The problem at this site is mixed chemistry in a small space. The target, L-dopachrome isomerase, offers a patch built mostly from helices. Acidic residues (E21, D28, E77) sit among small alanines (A27, A29), a serine (S24) and two tyrosines (Y25, Y36), with K73 at one side and a loop carrying N31 and P33 beside M34. A binder must cover the greasy parts without leaving the charged and polar groups unsatisfied.

Target sequence: MPYVEIKTNVQVQDHKQFIKELSSYSADALNKPMTYICVSLQDNLTMLFNDTDDPAYIANVTSIGLDTETIKKLSKEFSEFLEKELKVPNDRGYIFFHDPGRANVAWKGNTFG

The binder is a nanobody, which meets the target through three loops, CDR1 to CDR3. Residues are numbered sequentially along each chain.

Starting nanobody: QVQLVESGGGLVQAGDSLRLSCAASGLTFSNYFMGWFRQAPGREREFVASIGPYGFTFYGTDSVKGRFAISRDNAKNTMYLQMNSLKPEDTAVYYCAARNLYTESEEYSYWGQGTQVTVSS

A model of the two together, with the target as the first chain:
């Protein structure tokens, strides 16, 4: 069920390539089958970080079963991935991790809970 | 046809190191999660470690964490398990396994024949 969302003021040159890479990377990082991975990108946003419009991002990583140890590991790995793919230093973006709980996610008309 | 061939097993003393290899053929290696499992006689098969196409690693128990290191070389279609500080309890047949990143199942679908690791005290 993972959902990974990227919002950035950077213009991504190849949107299709970016979301394909993000999707396969997320499946590996979250240890989930590709069939459950949903990714999205919003680029060219108006964004201010530390009172400047230099390159920046916000990332949301939503997955059932995220624990503290996994989040610590993922924070490093996703930061490196985003720095590589967006050319944004890792001090100019936040990554939010959320475990919504099985009862709070619906797919095919049912919850996972 | 998909083939997974383990090598590097053997008889060693407690405290020694071994490096297991798994050579894969007949698959697009970069699309696969690779894993090591082990089975001692009369015991259930046990997950040891896995590594995904982007290099994310997962380990089964605390007893192997810190002593074993899984790695892969996509150019050689090969996965490795570096086993340090071996204990008699690590004695088992070690199996290489693979599952496709793009399948709906989390179950491993391809398995090697196994390589014996024996650790004497």
């Amino acid at each position: 069920m993972p959902y990974v969302e990227i919002k950035t003021n950077v213009q991504v040159q190849d949107h299709k390539q970016f979301i394909k890479e993000l999707s396969s990377y997320s499946a590996d990082a979250l240890n989930k089958p590709m069939t459950y991975i949903c990714v999205s990108l919003q680029d060219n946003l108006t964004m201010l970080f530390n009172d400047t419009d230099d390159p920046a991002y916000i990332a949301n990583v939503t997955s059932i079963g995220l624990d503290t140890e996994t989040i610590k590991k993922l924070s490093k790995e996703f930061s490196e991935f985003l720095e590589k793919e967006l050319k944004v230093p890792n001090d100019r973006g936040y990554i939010f991790f959320h475990d919504p709980g099985r009862a709070n996610v619906a797919w095919k008309g049912n919850t996972f809970g | 046809q998909v083939q997974l061939v383990e090598s590097g097993g053997g008889l060693v003393q407690a405290g020694d190191s071994l490096r297991l290899s798994c050579a894969a053929s007949g698959l697009t290696f970069s699309n696969y999660f690779m894993g090591w499992f082990r089975q001692a006689p009369g015991r259930e098969r046990e997950f040891v470690a896995s590594i995904g196409p982007y290099g994310f690693t997962f380990y089964g128990t605390d007893s192997v964490k810190g002593r074993f290191a899984i790695s892969r070389d996509n150019a050689k279609n090969t996965m490795y398990l570096q086993m340090n500080s071996l204990k008699p309890e690590d004695t088992a047949v070690y199996y290489c396994a693979a599952r496709n990143l793009y399948t709906e199942s989390e179950e491993y679908s391809y398995w090697g024949q196994g390589t014996q690791v024996t650790v004497s005290s």

All structures and binding changes described here are a computational model's predictions, not observations. In the starting model, CDR2 does much of the work: Y54 hydrogen-bonds to the target's E21 and S24, F56 lies against Y25, D28, A29 and E77, and F58 covers N31. From CDR3, R99 hydrogen-bonds to N31, while L101 and Y102 pack on M34. F33 in CDR1 rests on D28. This design is the first current lead.

The first mutant carries F56M in the middle of CDR2, and the swap is expected to hurt binding badly. F56 had packed on the target's Y25, D28, A29 and E77. With M56 the model no longer settles on a reliable arrangement of the two proteins, so there are no new contacts to compare and no clear reason to read from them. The lead is unchanged.

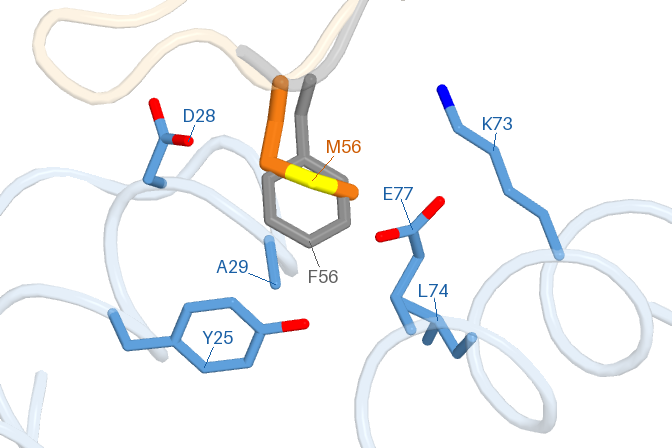
F56M beside target residues Y25, D28, A29 and E77, with the old side chain in gray, the new one in orange and the target's residues in blue. The close-ups each come from a single predicted structure, whose polar contacts are dashed; only those that persist from model to model count as bonds in the text.

Next comes L101A in CDR3, which is expected to hurt binding. L101 packs its side chain on the target's M34 and also pairs with it backbone to backbone. Alanine is much smaller, so it probably covers less of M34, though the model gives no trustworthy pose to confirm this. The lead stays as it was.

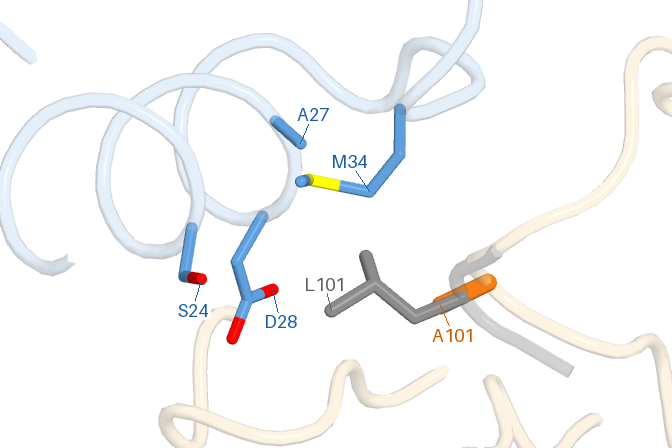
L101A near target residues S24, A27, D28 and M34.

The next mutant joins Y54W in CDR2 to T103F in CDR3, and the pair is expected to help. Y54 had hydrogen-bonded to the target's E21 and S24. W54 keeps the bond to S24, gives up E21, and adds packing on F81 while still lying on Y25 and D28. Its backbone still hydrogen-bonds to D28. Position 103 makes only slight contact before and after. The larger aromatic surface of tryptophan may account for the gain, but the two swaps are not separated here. The current lead now has W54 and F103.

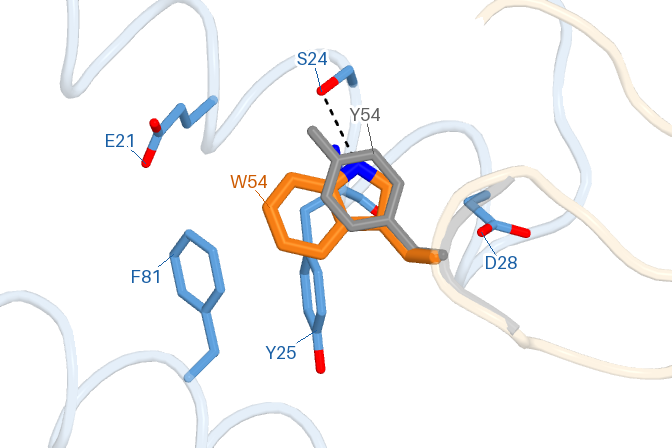
Y54W among target residues E21, S24, Y25, D28 and F81.

F33L in CDR1 plus G55S in CDR2 is expected to leave binding about where it was. F33 had packed on the target's D28, whereas L33 finds no lasting partner. S55 keeps the hydrogen bond that G55 made to D28, as expected for a bond made by the backbone. R99 also loses its hydrogen bond to N31. Why these losses cost so little is not evident from the contacts. The lead does not change.

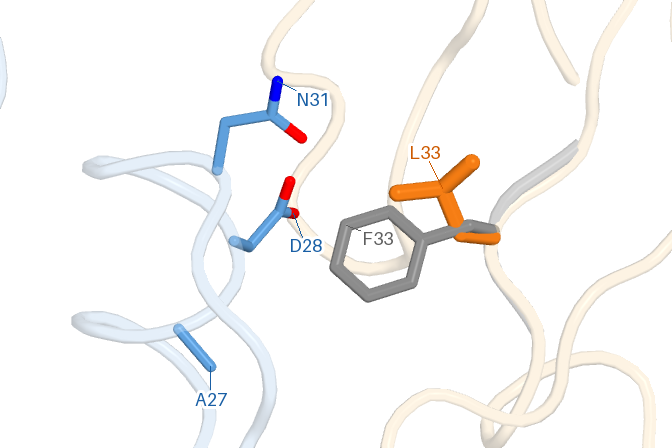
F33L near target residues A27, D28 and N31.

F56E plus Y102W, one swap in CDR2 and one in CDR3, is expected to hurt binding severely. F56 lay against the target's Y25, D28, A29 and E77, and Y102 against M34; the mutant has no dependable pose. Glutamate's negative charge would probably be unwelcome near D28 and E77, although Y102W may share the blame. The lead is retained.

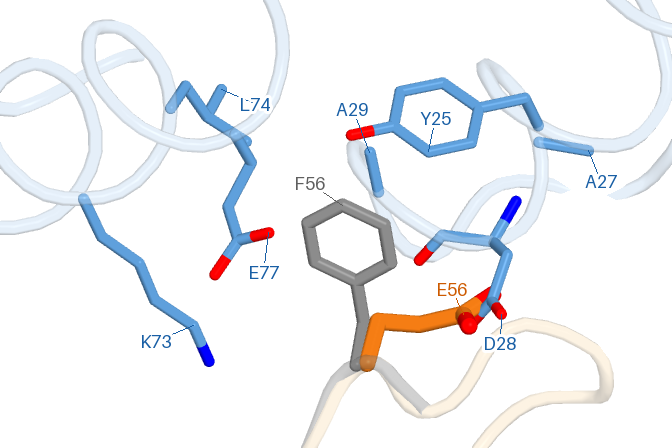
F56E laid onto the earlier design's pose, near target residues Y25, D28, A29 and E77.

F56M returns, this time with L101R in CDR3, and the combination is expected to help. M56 covers the same target residues as F56 did: Y25, D28, A29 and E77. R101 does far more than L101, which only packed on M34. It keeps that packing, pairs with M34 through the backbone, hydrogen-bonds to S24 and forms a salt bridge with D28. Binder residue F33 also gains packing on A27 and K32, while P53 and E104 each lose a contact. Arginine's positive charge opposite D28 is a plausible contributor, but the pair is only tested together. The current lead now carries M56 and R101 as well.

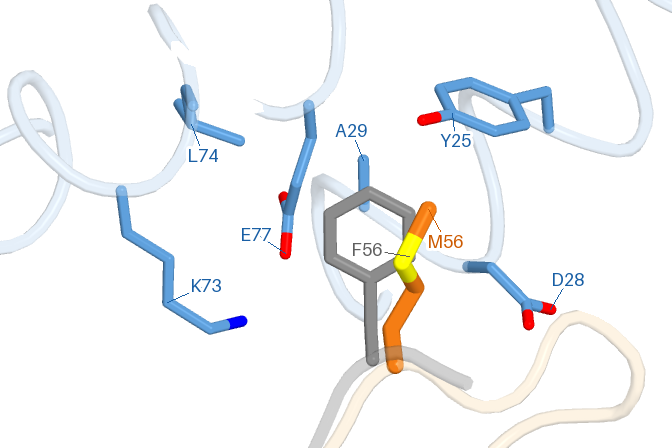
F56M over target residues Y25, D28, A29 and E77.

W54Y, a single swap in CDR2, is expected to hurt binding badly. W54 hydrogen-bonds to the target's S24 and packs on S24, Y25 and D28. Y54 bonds to E21 instead and loses its hold on S24, though its backbone bond to D28 survives. Elsewhere, F33 loses its packing on A27 and K32, and R101 loses a hydrogen bond to S24. Tyrosine's smaller aromatic surface is one likely reason. The lead keeps W54.

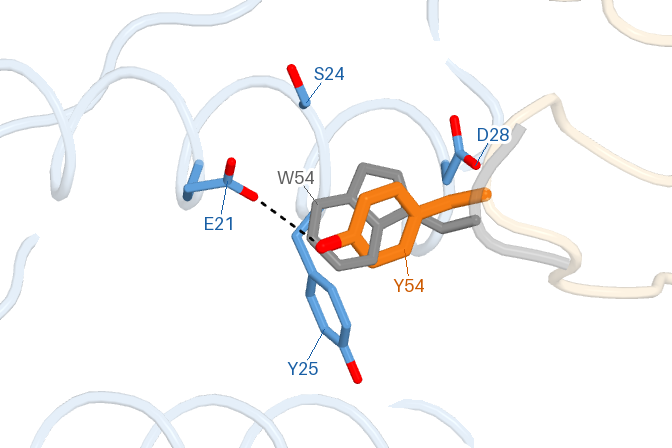
W54Y with target residues E21, S24, Y25 and D28.

W54F plus E104M, in CDR2 and CDR3, is also expected to do binding great harm. W54 had its hydrogen bond to the target's S24, and E104 packed on Y36 and bonded to it through its backbone. Phenylalanine is aromatic but cannot hydrogen-bond through its side chain, which may matter at S24. No reliable pose emerges, and the effect of E104M cannot be told apart. The lead stands.

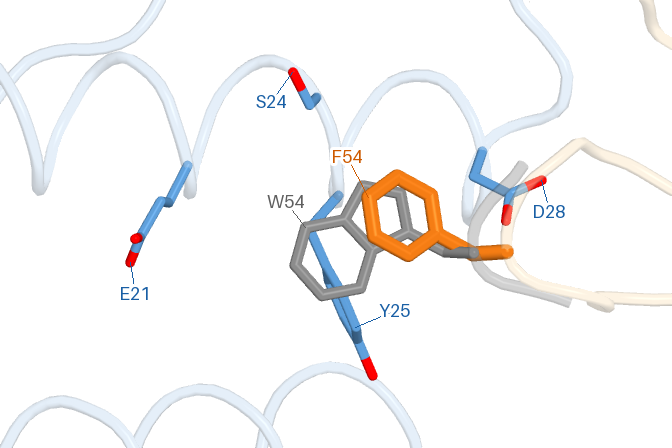
W54F with target residues E21, S24, Y25 and D28.

R101L changes CDR3 alone and is expected to hurt binding a great deal. R101 hydrogen-bonds to the target's S24, bridges to D28 and packs on M34. L101 still packs on M34, keeps the backbone pairing there and adds A27, but the links to S24 and D28 vanish. Other binder residues pick up contacts: P53 with D28, W54 with F81 and E104 with T35. These evidently do not compensate. Leucine's lack of charge and polar groups is the likely weakness, so the lead keeps R101.

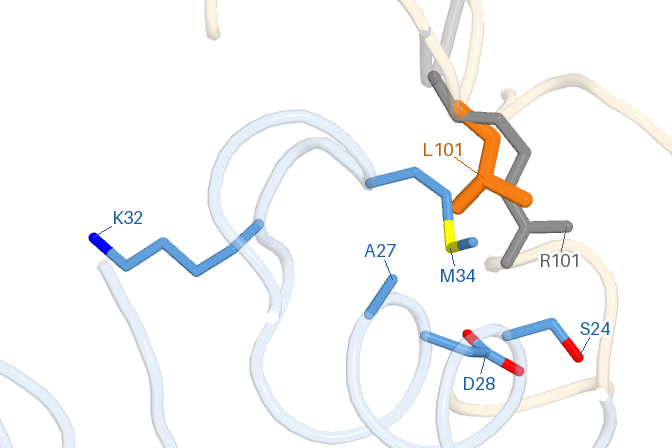
R101L with target residues S24, A27, D28, K32 and M34.

F58H in CDR2 plus R99L in CDR3 is expected to hurt binding badly. Both original residues meet the target's N31, F58 by packing and R99 by a hydrogen bond. With both replaced, the model cannot place the complex with confidence. Leucine cannot replace arginine's side-chain hydrogen bond, but how much each swap costs is unknown. The lead remains.

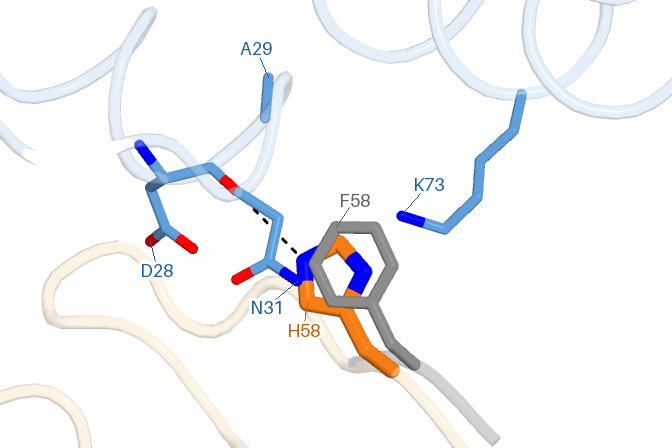
F58H with target residues D28, A29, N31 and K73.

W54A plus R101T, in CDR2 and CDR3, is expected to be severely damaging. W54 packs on the target's S24, Y25 and D28, while R101 bonds to S24 and bridges to D28. Their replacements are both smaller, and neither carries a charge, so much of this contact would probably be lost. The pose is too uncertain to show it, or to divide the harm between the swaps. The lead is kept.

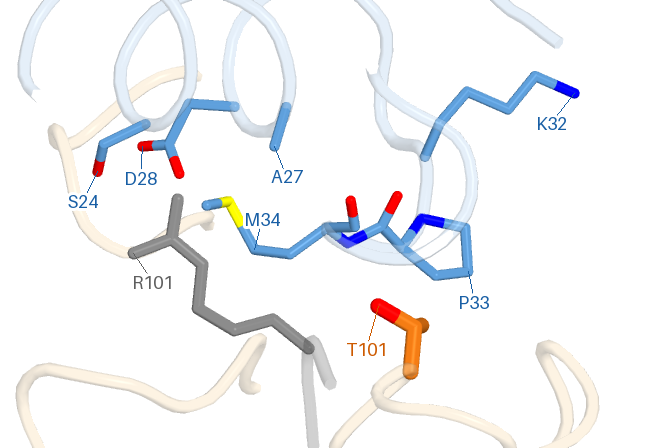
R101T laid onto the earlier design's pose, near target residues S24, A27, D28 and M34.

P53N plus M56Y, both in CDR2, is expected to hurt binding heavily. P53 has only a glancing contact with the target's D28, whereas M56 packs on Y25, D28, A29 and E77. The mutant yields no trustworthy pose. Tyrosine's bulk may not suit the space that M56 fills, but P53N clouds that reading. The lead is unaltered.

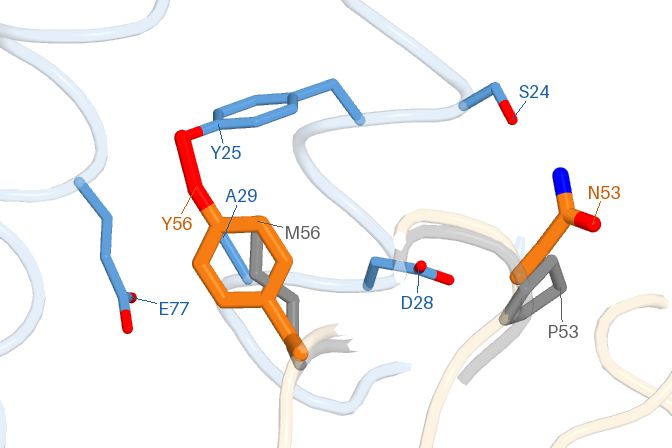
M56Y and P53N near target residues S24, Y25, D28, A29 and E77.

F58Y in CDR2 plus Y102A in CDR3 is expected to hurt binding badly. F58 covers the target's N31, and Y102 packs on M34. Alanine's small side chain would probably leave M34 less covered, while tyrosine adds a polar group to an otherwise similar ring. The complex has no dependable pose, and the two effects cannot be separated. The lead holds.

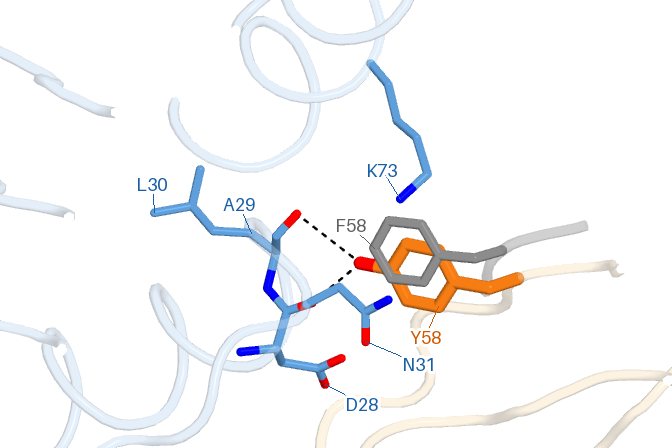
F58Y with target residues D28, A29, N31 and K73.

T57Y in CDR2 plus R99Y in CDR3 is expected to cause a large loss. T57 hydrogen-bonds to the target's K73 through its backbone; Y57 merely grazes K73. R99 gives up its hydrogen bond to N31, and Y99 finds no stable partner. E104 gains packing on T35, but F33 loses K32. The loss of both polar links may contribute, without showing which swap matters more. The lead stays in place.

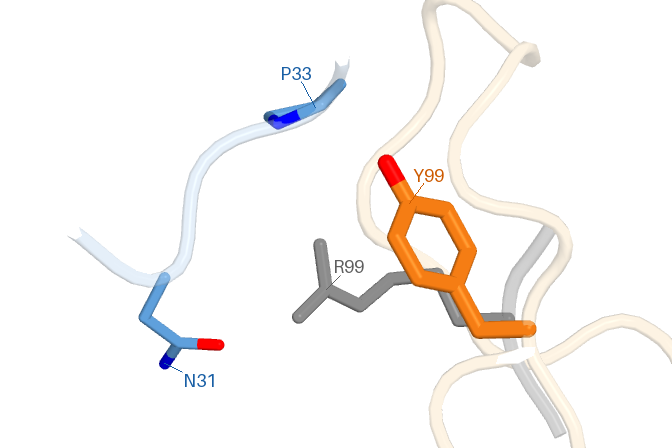
R99Y near target residues N31 and P33.

T57A plus R99P, at the same two positions, is expected to hurt binding just as seriously. A57 keeps the backbone hydrogen bond to the target's K73, but P99 has no steady contact in place of R99's bond to N31. The whole pose shifts, and R101 loses its hydrogen bonds to S24. Proline cannot supply arginine's charge or side-chain hydrogen bond, which may be part of the trouble. The lead carries on unchanged.

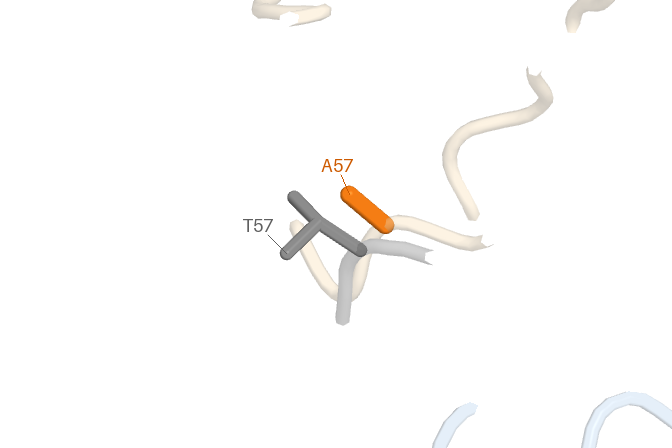
T57A, with no target residue close enough to be drawn.

F58T, a lone swap in CDR2, is expected to hurt binding. F58 packs on the target's N31, but T58 only brushes it. The backbone bond from T57 to K73 disappears, as does the salt bridge from R101 to D28. Threonine's smaller, non-aromatic side chain probably covers too little surface. The lead keeps F58.

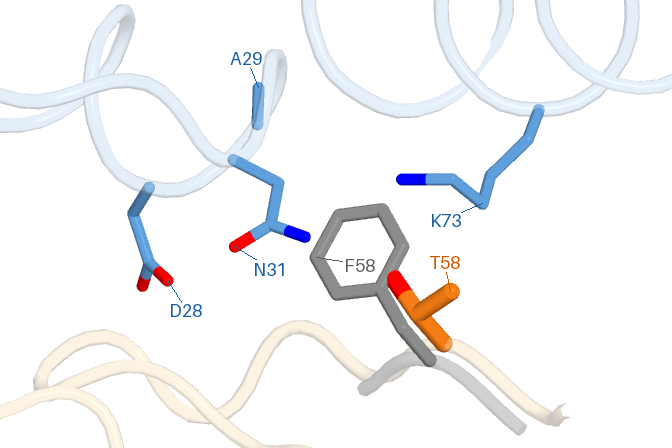
F58T with target residues D28, A29, N31 and K73.

G52F plus M56R, both in CDR2, is expected to hurt binding badly. G52 barely reaches the target's D28, while M56 packs on Y25, D28, A29 and E77. Arginine could in principle attract the acids here, yet no reliable pose appears. The bulk of F52 may interfere, but the contacts cannot settle it. The lead is still the same.

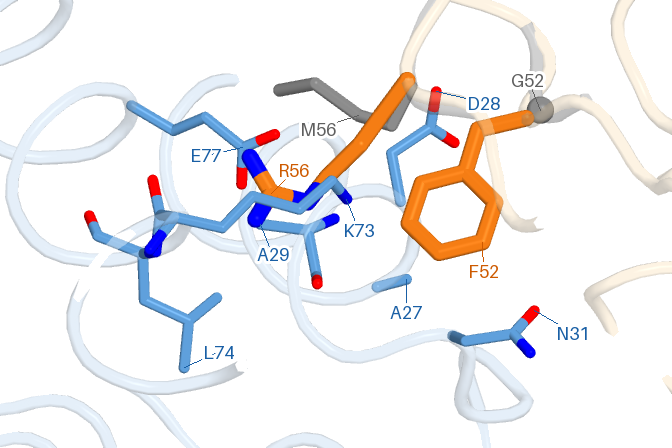
M56R and G52F laid onto the earlier design's pose, near target residues D28, A29, N31 and E77.

F33L in CDR1, now without G55S, is expected to help. F33 packs on the target's A27, D28 and K32, whereas L33 only grazes N31. The mutant also loses R99's hydrogen bond to N31 and the salt bridges from R101 to D28 and from E106 to K32. The listed contacts do not explain the improvement; if anything, they point the other way. The current lead takes on L33.

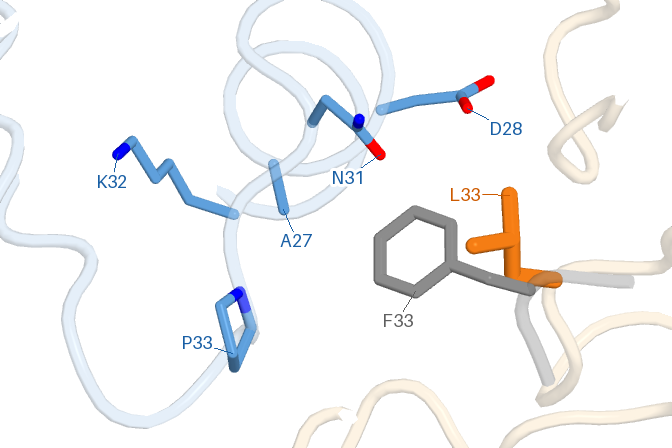
F33L near target residues A27, D28, N31 and K32.

T57R in CDR2 plus R101Y in CDR3 is expected to hurt binding badly. T57 bonds to the target's K73 through its backbone, and R101 hydrogen-bonds to S24 and packs on M34. No confident arrangement survives the change. Placing a positive charge at 57, near K73, may be unfavorable, but the loss of R101 is tangled up with it. The lead does not move.

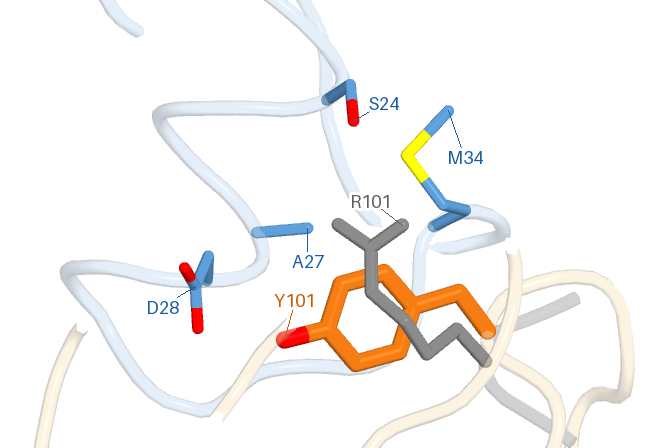
R101Y with target residues S24, A27, D28 and M34.

The best design overall is therefore the lead with L33, W54, M56, R101 and F103, which is expected to bind far better than the starting nanobody.

Final nanobody: QVQLVESGGGLVQAGDSLRLSCAASGLTFSNYLMGWFRQAPGREREFVASIGPWGMTFYGTDSVKGRFAISRDNAKNTMYLQMNSLKPEDTAVYYCAARNRYFESEEYSYWGQGTQVTVSS

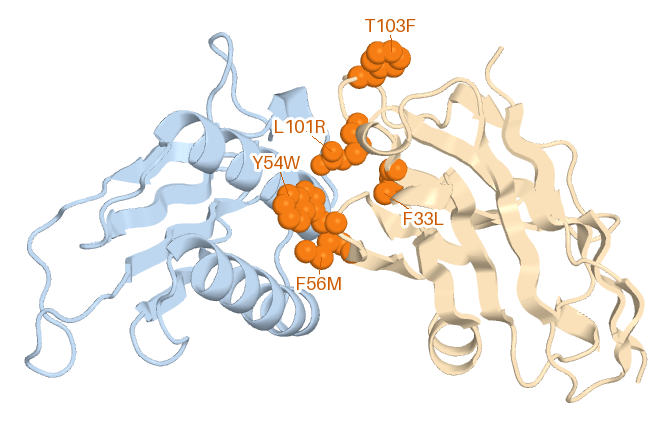
The whole final complex, with the target in pale blue, the binder in pale orange and the side chains that differ from the start as orange spheres.

What does this target want from a binder? The predictions favor a broad aromatic side chain at 54 that can also hydrogen-bond to the target's S24: tryptophan does both, and tyrosine alone in its place is costly. At 101 they favor arginine, which reaches S24 and packs on M34; leucine falls well short. Its salt bridge to D28 seems dispensable, since the best design lacks it. Position 58 wants a large aromatic over N31, and threonine is too small.

Position 56 depends on its surroundings. Methionine fails in the starting design but works alongside R101, W54 and F103, covering Y25, D28, A29 and E77. Glutamate, tyrosine and arginine do poorly there, though always with a second swap. Leucine at 33 is favored in the later design for reasons the contacts do not reveal.

Other lessons are softer. Changes at 57, 99, 102 and 104 accompany large predicted losses, but never alone, so keeping T57, R99, Y102 and E104 is caution rather than proof. The predictions advise against shrinking the side chains at 54 and 58, or trading R101 for a neutral one. They also warn against judging a swap by its contact list alone.